# Designing a nanobody against an integrase DNA-binding domain

The site posed a mixed chemical problem. Its beta strands displayed methionine, valine and tyrosine side chains beside arginines and an aspartate, while several glycines left stretches of backbone exposed. A binder had to cover nonpolar surface without stranding the polar groups around it. The target was an integrase DNA-binding domain-containing protein from Sphingomonadaceae, and the binder was a nanobody of 116 residues. All structures here were predicted, and every shift in binding came from a computer model's assessment of them, not from measurement.

Target sequence: MGKLTGAQVRDIKIPGRYLDGDGLSLMITGSQKGYWVLRATVNGRRRDIGLGSLDLVKLARSREAAIDMRRDIQRGIAPVAEQKPNQ

Starting nanobody: EVKLVESGGGLVQPGGSLRLSCAASGSLSSFKVVGWYRQTPGKQRDLVADINRDGDTYYGDSVKGRFTISRDNTKNTVYLQMNSLKPEDTAVYYCYGLDDNFDFYWGQGTQVTVSS

This is the structural model for those sequences.
Amino acid sequence: MGKLTGAQVRDIKIPGRYLDGDGLSLMITGSQKGYWVLRATVNGRRRDIGLGSLDLVKLARSREAAIDMRRDIQRGIAPVAEQKPNQ
Amino acid sequence: EVKLVESGGGLVQPGGSLRLSCAASGSLSSFKVVGWYRQTPGKQRDLVADINRDGDTYYGDSVKGRFTISRDNTKNTVYLQMNSLKPEDTAVYYCYGLDDNFDFYWGQGTQVTVSS
Repeated sequence: MGKLTGAQVRDIKIPGRYLDGDGLSLMITGSQKGYWVLRATVNGRRRDIGLGSLDLVKLARSREAAIDMRRDIQRGIAPVAEQKPNQ
Repeated sequence: EVKLVESGGGLVQPGGSLRLSCAASGSLSSFKVVGWYRQTPGKQRDLVADINRDGDTYYGDSVKGRFTISRDNTKNTVYLQMNSLKPEDTAVYYCYGLDDNFDFYWGQGTQVTVSS
């Protein structure tokens, strides 16, 4: 169950980390750029995996991406960045 | 694999100064943003300061005017100069970075204790 609302996401002014739950958070950098991050354990190590920028990925999509990523990790599929251009 | 390694923490009296260092195992140019969070027991990490690739800096309200973030590209190191330290600055300080692939990296933390 997510703690953030669309209104909260639009109104955030103070840089920092804002938790949505289940490992998902929104990180706002000092220059006011937002990034979705999933904190998960992969191969016994904690990782903070980027799910995309707030400019391109809205709250509902970020939750879907986090669920999909958690499923892949549970199935043993290594997280892969969407922005690998040479495949 | 990218690693961030903090150093420079310690015990200091109120009003004192410390300089924290964060060395990156790769080039700092691979990071869109680098900076510092801090955490007290039982609380979430709070953003203290960061600096982006263009040199723009941010400071949290509780540290503005007392702390200065900088970087030395020749040493691949980010610094946090902490002046006029107060007991409420007591925390574990974590270096962090956001890379070009949008992944976040954290150091292991360095303890800063400000106590009379």

Residues are numbered sequentially along each chain, not by an antibody scheme. In the starting model, the nanobody's third hypervariable loop, CDR3, lay along the target's strands near Met27, Tyr35, Val37 and Asp48. Its CDR2 met the target's Pro15 and Gly30, and framework residues also took part. Each mutant carried one change to the running best, which at first was the starting nanobody.

Mutant 1. The first change was aspartate 103 to leucine, in CDR3, where the aspartate had hydrogen-bonded to the backbone of the target's Gly50. Predicted binding was weaker, and the change was dropped. Leucine rested against the target's Ala81 but could not make the polar contact. The neighbouring binder residue, Phe104, gained contact with Gly50 yet lost its backbone hydrogen bond to the target's Asp48. The new nonpolar contacts probably did not repay the lost hydrogen bonds.

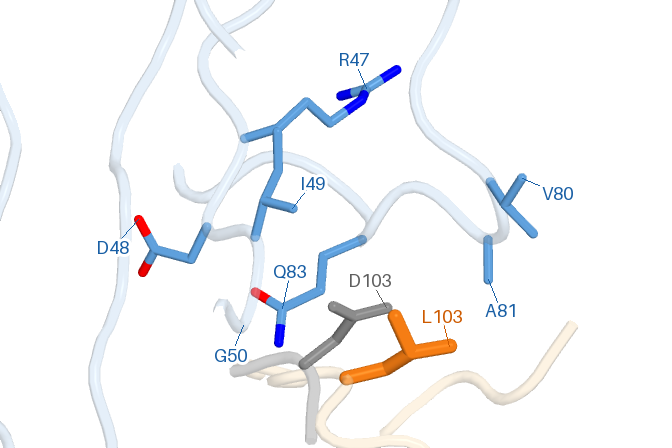
Aspartate 103 to leucine near the target's Asp48, Gly50 and Ala81, with the old side chain gray, the new one orange and target residues blue, as in all the close-ups. In every panel, a dashed line is a polar contact in that particular model; a bond that most other predictions lack is treated as absent in the text.

Mutant 2. Phenylalanine 102 to serine removed a CDR3 ring that had lain against the target's Tyr35 and Gln83. Predicted affinity was about the same, so the running best stood. Serine still touched Tyr35, though no longer Gln83, suggesting that the large ring brought little net benefit.

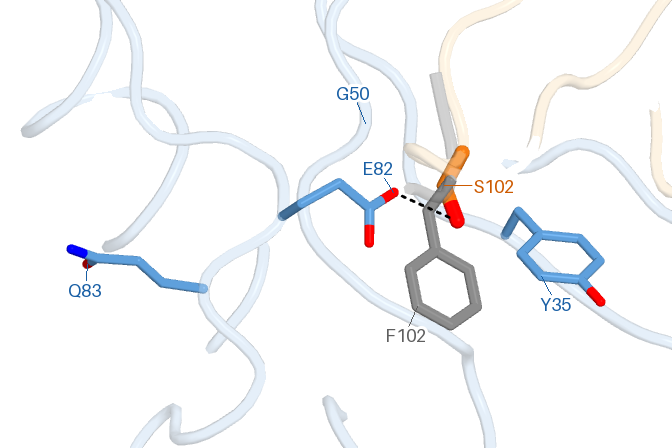
Phenylalanine 102 to serine, with the target's Tyr35 and Gln83.

Mutant 3. Aspartate 103 to tyrosine again replaced the side chain bonded to the target's Gly50 backbone. This mutant was predicted to bind worse and was set aside. Tyrosine reached the target's Ala81 and Glu82, hydrogen-bonding to the Ala81 backbone, and the binder's Tyr96 gained contact with the target's Met27. As with leucine, however, both the Gly50 bond and the backbone bond between binder Phe104 and target Asp48 disappeared. A short polar residue at 103 may have helped hold the loop against the strand.

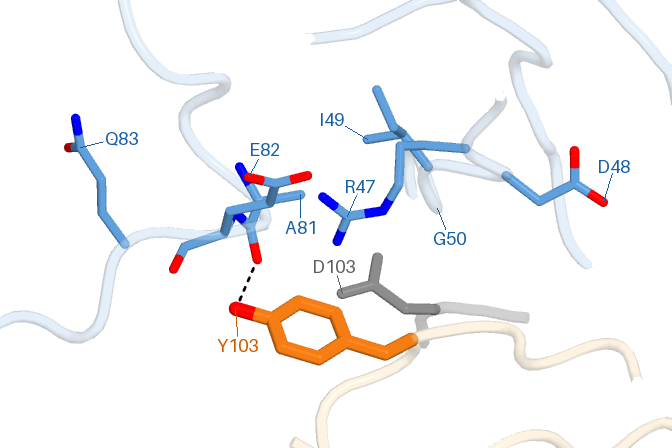
Aspartate 103 to tyrosine, with the target's Gly50, Ala81 and Glu82.

Mutant 4. Phenylalanine 104 to leucine altered a CDR3 residue that sat on the target's Met27, Tyr35 and Val37 and made a backbone-to-backbone hydrogen bond with Asp48. The mutant came out ahead in the prediction and became the running best. Leucine kept that bond and the Met27 and Val37 contacts, giving up Tyr35 and fitting against Asp48. Elsewhere in the binder, Tyr96 settled onto Met27, while Trp106 lost a hydrogen bond to Asp48. A smaller, branched side chain plausibly fitted this nonpolar patch more easily than a rigid ring.

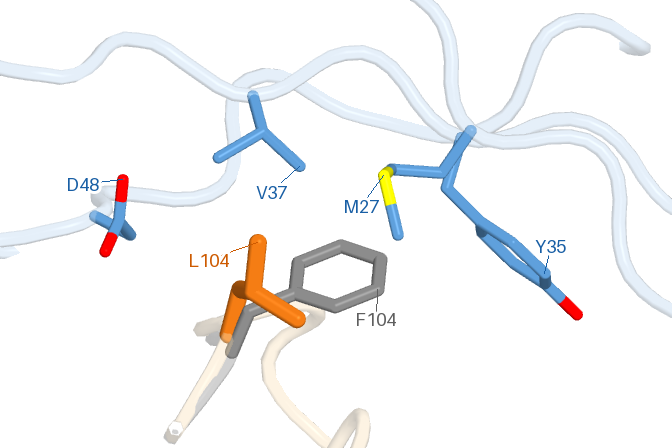
Phenylalanine 104 to leucine among the target's Met27, Tyr35, Val37 and Asp48.

Mutant 5. Leucine 104 to tyrosine put a ring where leucine had met the target's Met27, Val37 and Asp48. Predicted binding was far weaker, and leucine stayed. The model could not place this nanobody with confidence, so its contacts were unknown. Tyrosine's bulk, together with a hydroxyl needing a partner, may have been too much for a spot that suited leucine better than phenylalanine.

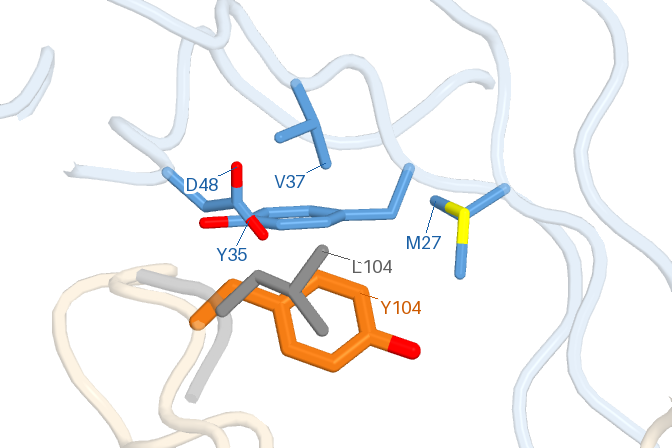
Leucine 104 to tyrosine, with the target's Met27, Val37 and Asp48.

Mutant 6. In CDR2, aspartate 50 to asparagine changed a residue that hydrogen-bonded to the backbone of the target's Gly30. The mutant was expected to be a much weaker binder and was discarded. No reliable binding arrangement emerged. Asparagine is nearly the same size but neutral, and generally accepts hydrogen bonds less strongly, so the carboxylate itself may have mattered here.

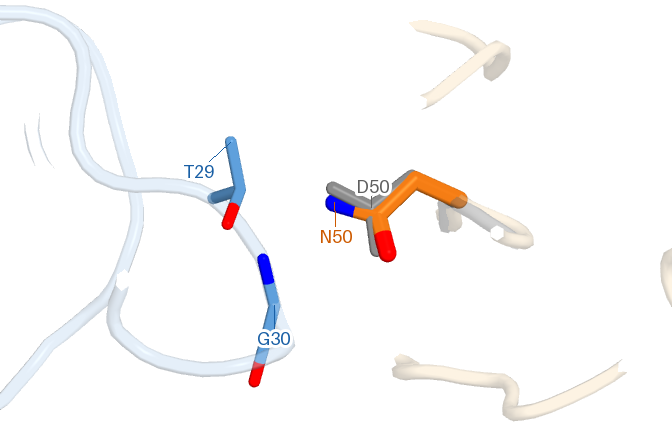
Aspartate 50 to asparagine, laid onto the earlier design's pose beside the target's Thr29 and Gly30.

Mutant 7. Leucine 98 to phenylalanine enlarged a CDR3 side chain that leaned on the target's Tyr35. Predicted affinity was much lower, and the change was not kept. The ring reached Met27 and Val37 as well as Tyr35, but the binder's framework lost contacts: Tyr37 left the target's Gly16, Gln44 left Leu19, and Arg45 moved away from the similarly charged Arg39. The extra bulk may have tilted the nanobody, gaining local contact at the expense of the overall fit.

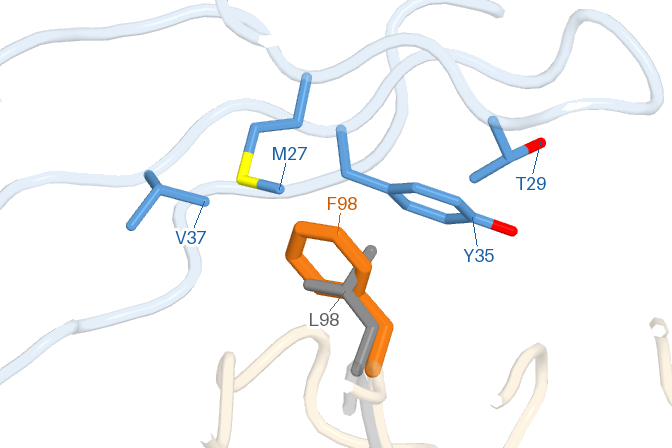
Leucine 98 to phenylalanine, with the target's Met27, Tyr35 and Val37.

Mutant 8. Phenylalanine 102 to tryptophan enlarged a ring that, in the running best, touched the target's Tyr35 and Gly52. It came out behind in the prediction, so phenylalanine remained. Tryptophan added contacts with the target's Gly50 and Ser53, and the binder's Glu1 formed a salt bridge with the target's Arg45, but binder Gln44 lost target Leu19. Here too, a larger side chain may have disturbed the seating of the framework.

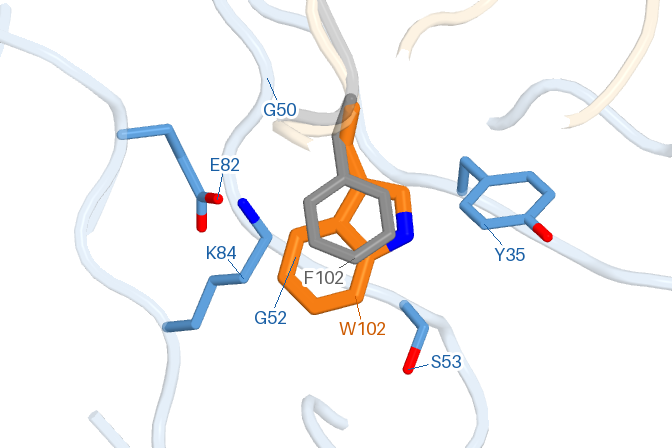
Phenylalanine 102 to tryptophan, with the target's Tyr35, Gly50, Gly52 and Ser53.

Mutant 9. Phenylalanine 102 to threonine replaced the same ring, beside the target's Tyr35 and Gly52, with a small branched side chain. Predicted binding was stronger, and this mutant, carrying both Leu104 and Thr102, became the running best. Threonine retained only the Tyr35 contact, so the contacts alone did not explain the gain. Its branching favors an extended backbone, and its methyl group offers some nonpolar surface. Either might explain why it helped when serine had not, although serine was tested before Leu104 was present.

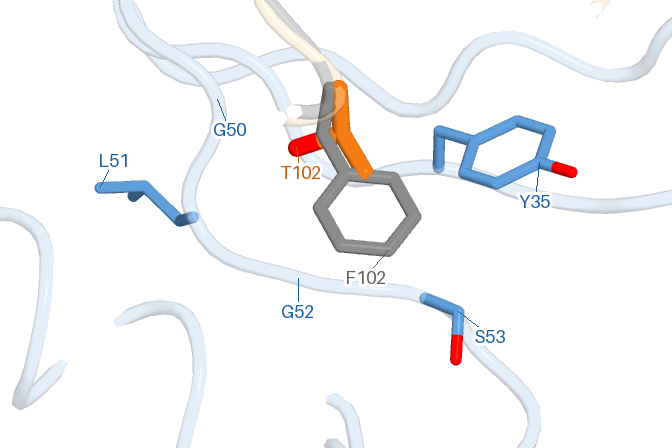
Phenylalanine 102 to threonine, with the target's Tyr35 and Gly52.

Mutant 10. Aspartate 103 to asparagine removed the charge from the residue bonded to the target's Gly50 backbone. Predicted affinity was essentially unchanged, and aspartate was retained. Asparagine preserved the hydrogen bond. The binder's Thr102 gained contact and a hydrogen bond with the target's Gly52 backbone, and its Arg45 moved away from the target's Arg17. Taken with the leucine and tyrosine mutants, this suggested that position 103 needed a compact hydrogen-bonding group more than a charge.

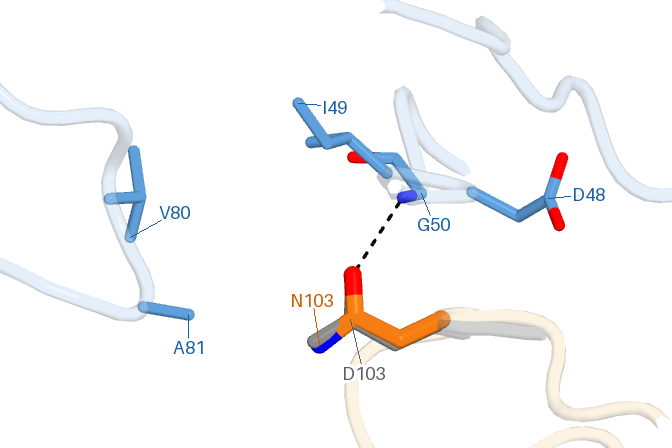
Aspartate 103 to asparagine beside the target's Asp48, Ile49 and Gly50.

Mutant 11. Lysine 32 to glutamate reversed the charge of a CDR1 residue lying against the target's Tyr35. The mutant was predicted to bind far worse and was dropped. Glutamate made no consistent contact with the target. Lysine's long hydrocarbon stem and positive tip can both interact well with an aromatic ring, and a shorter, negative side chain was probably a poor substitute.

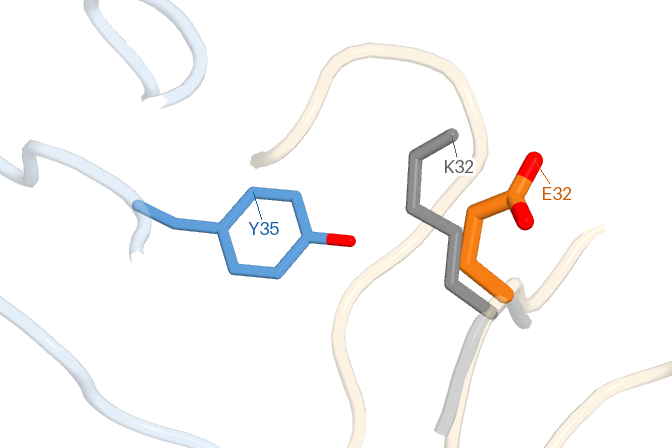
Lysine 32 to glutamate beside the target's Tyr35.

Mutant 12. Asparagine 52 to arginine changed a CDR2 residue that only grazed the target's Ser31. Predicted binding was much weaker, leaving the running best in place. Arginine likewise just brushed Ser31, and the binder's Arg45 was no longer near the target's Arg39. These small differences did not account for so large a loss.

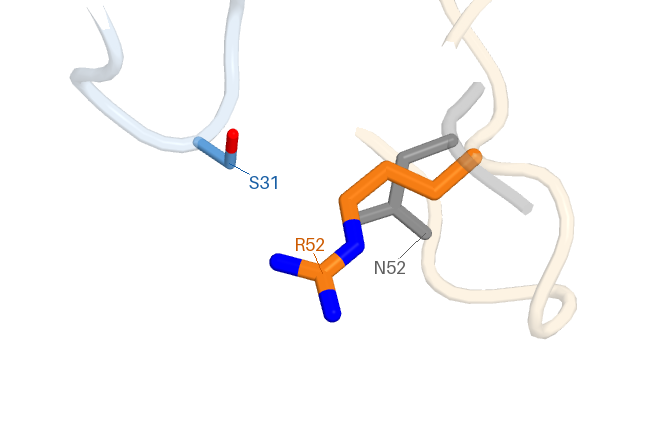
Asparagine 52 to arginine beside the target's Ser31.

Mutant 13. Tyrosine 96 to arginine replaced a ring at the base of CDR3 that rested on the target's Met27. This mutant fell far behind in the prediction and was discarded. The model found no convincing way to dock it. Putting a charge where an aromatic face had covered methionine was probably costly, since charged groups resist being removed from water.

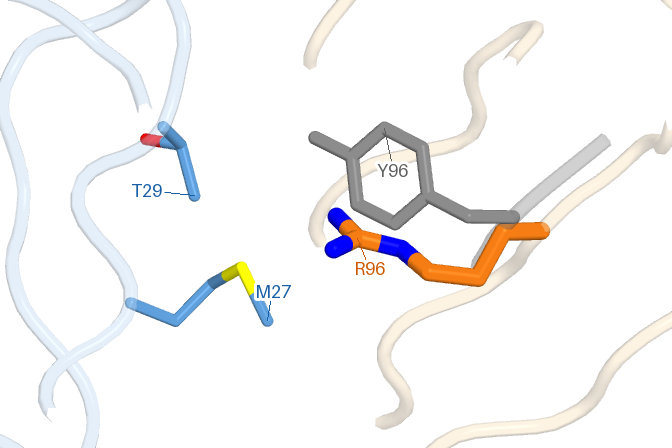
Tyrosine 96 to arginine, with the target's Met27 and Thr29.

Mutant 14. Aspartate 50 to tyrosine put a large aromatic side chain in place of the hydrogen-bond partner of the target's Gly30. Predicted affinity was far lower, and aspartate stayed. Again the placement of the nanobody was uncertain. Crowding was possible, but the similar result with asparagine pointed to loss of the carboxylate as a shared cause.

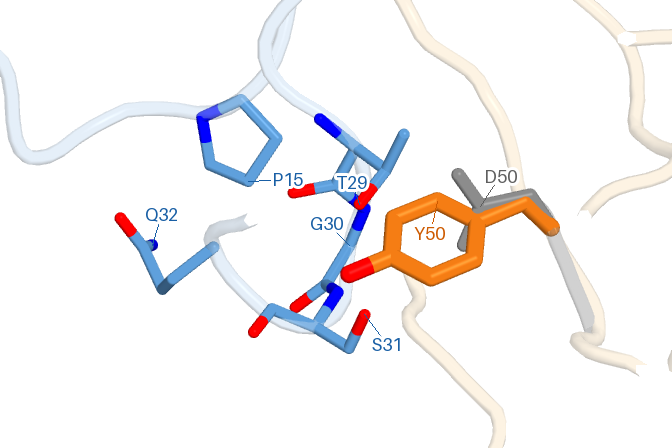
Aspartate 50 to tyrosine, laid onto the earlier design's pose near the target's Pro15, Thr29, Gly30 and Ser31.

Mutant 15. Tyrosine 96 to glutamate exchanged the ring on the target's Met27 for an acid. The result was expected to be a far weaker binder and was not carried forward. The nanobody shifted, and glutamate formed a salt bridge with the target's Arg17 while lying near the negative Asp48. The binder's Tyr37 lost the target's Gly16 and Met27, and its Arg45 moved away from Arg17. With both charges faring badly, position 96 appeared to need an uncharged surface to cover Met27.

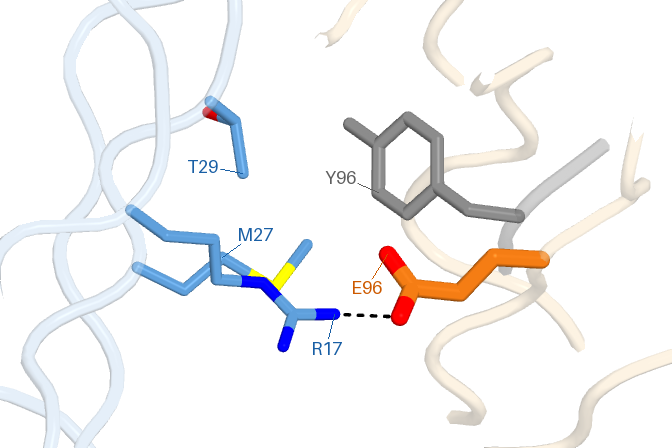
Tyrosine 96 to glutamate, with the target's Arg17 and Met27.

Mutant 16. Asparagine 101 to aspartate added a charge to a CDR3 residue in only glancing contact with the target's Gly50. Predicted binding hardly moved, and the running best was kept. Aspartate formed a salt bridge with the target's Lys84, near the end of that chain. Such a pair at the rim of an interface probably gained little over what water already offered each partner.

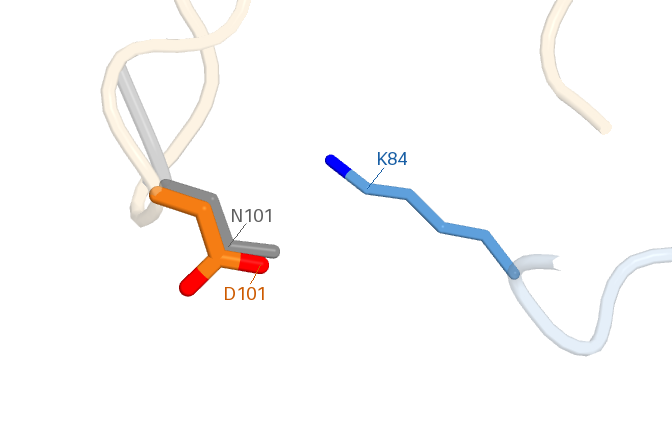
Asparagine 101 to aspartate beside the target's Lys84.

Mutant 17. Aspartate 50 to glycine removed the side chain that bonded to the target's Gly30 backbone. The mutant was predicted to bind much worse and was set aside. It too lacked a dependable modelled pose. Similar-sized, larger and smaller replacements had all fared badly, which implicated the aspartate's chemistry more than its size.

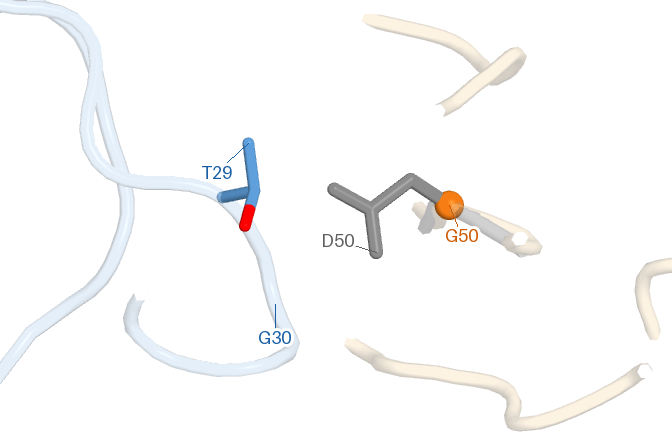
Aspartate 50 to glycine, laid onto the earlier design's pose beside the target's Thr29 and Gly30.

Mutant 18. Asparagine 101 to tyrosine placed a ring where the old residue had scarcely reached the target's Gly50. It came out level in the prediction, and asparagine remained. Tyrosine lay against the target's Lys84 and Pro85, and the binder's Asp103 gained a salt bridge with Lys84. As with aspartate at this position, contacts with the target's possibly mobile tail seemed to add little.

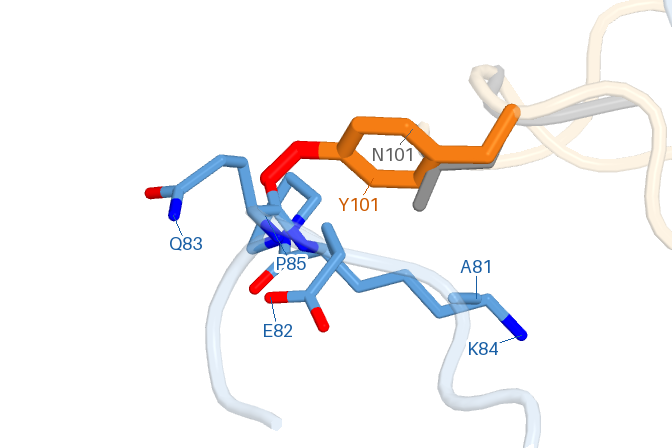
Asparagine 101 to tyrosine, with the target's Lys84 and Pro85.

The best design overall was mutant 9, which combined phenylalanine 104 to leucine with phenylalanine 102 to threonine. It was predicted to bind far better than the starting nanobody, and its interface was modelled with confidence.

Final nanobody: EVKLVESGGGLVQPGGSLRLSCAASGSLSSFKVVGWYRQTPGKQRDLVADINRDGDTYYGDSVKGRFTISRDNTKNTVYLQMNSLKPEDTAVYYCYGLDDNTDLYWGQGTQVTVSS

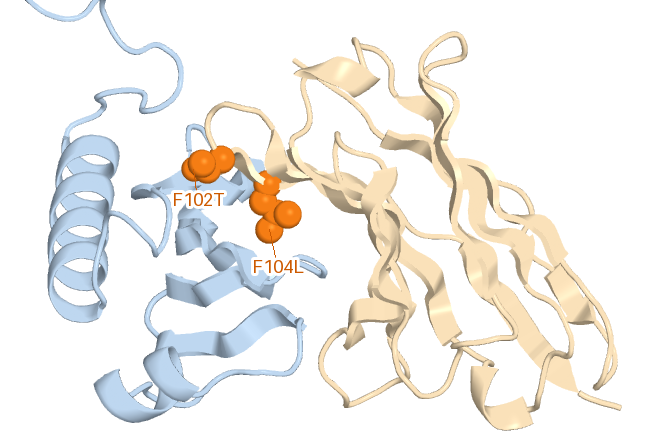
The whole final complex, with the target pale blue, the binder pale orange and the side chains that differ from the start as orange spheres.

The predictions favored a binder that covered the target's Met27, Tyr35 and Val37 with well-fitting side chains and hydrogen-bonded to its exposed backbone. On the nanobody, that meant leucine at 104, with its backbone bonded to the target's Asp48, and tyrosine at 96 over Met27. Around the target's Tyr35, they favored leucine at 98, threonine at 102 and lysine over glutamate at 32. The target's Gly30 called for aspartate at binder position 50, whereas its Gly50 accepted either aspartate or asparagine at 103. Position 101 tolerated both replacements tried. The binder's Val33, Tyr37, Gln44, Leu47 and Tyr58 also lined the interface but were never varied.

The predictions disfavored aromatic rings at 98, 102 and 104, either charge at 96, arginine at 52, and any tested change that gave up the hydrogen bonds to the target's Gly30 or Gly50. Extra bulk or a new salt bridge brought no predicted gain when it unsettled the rest of the interface or merely reached the target's tail.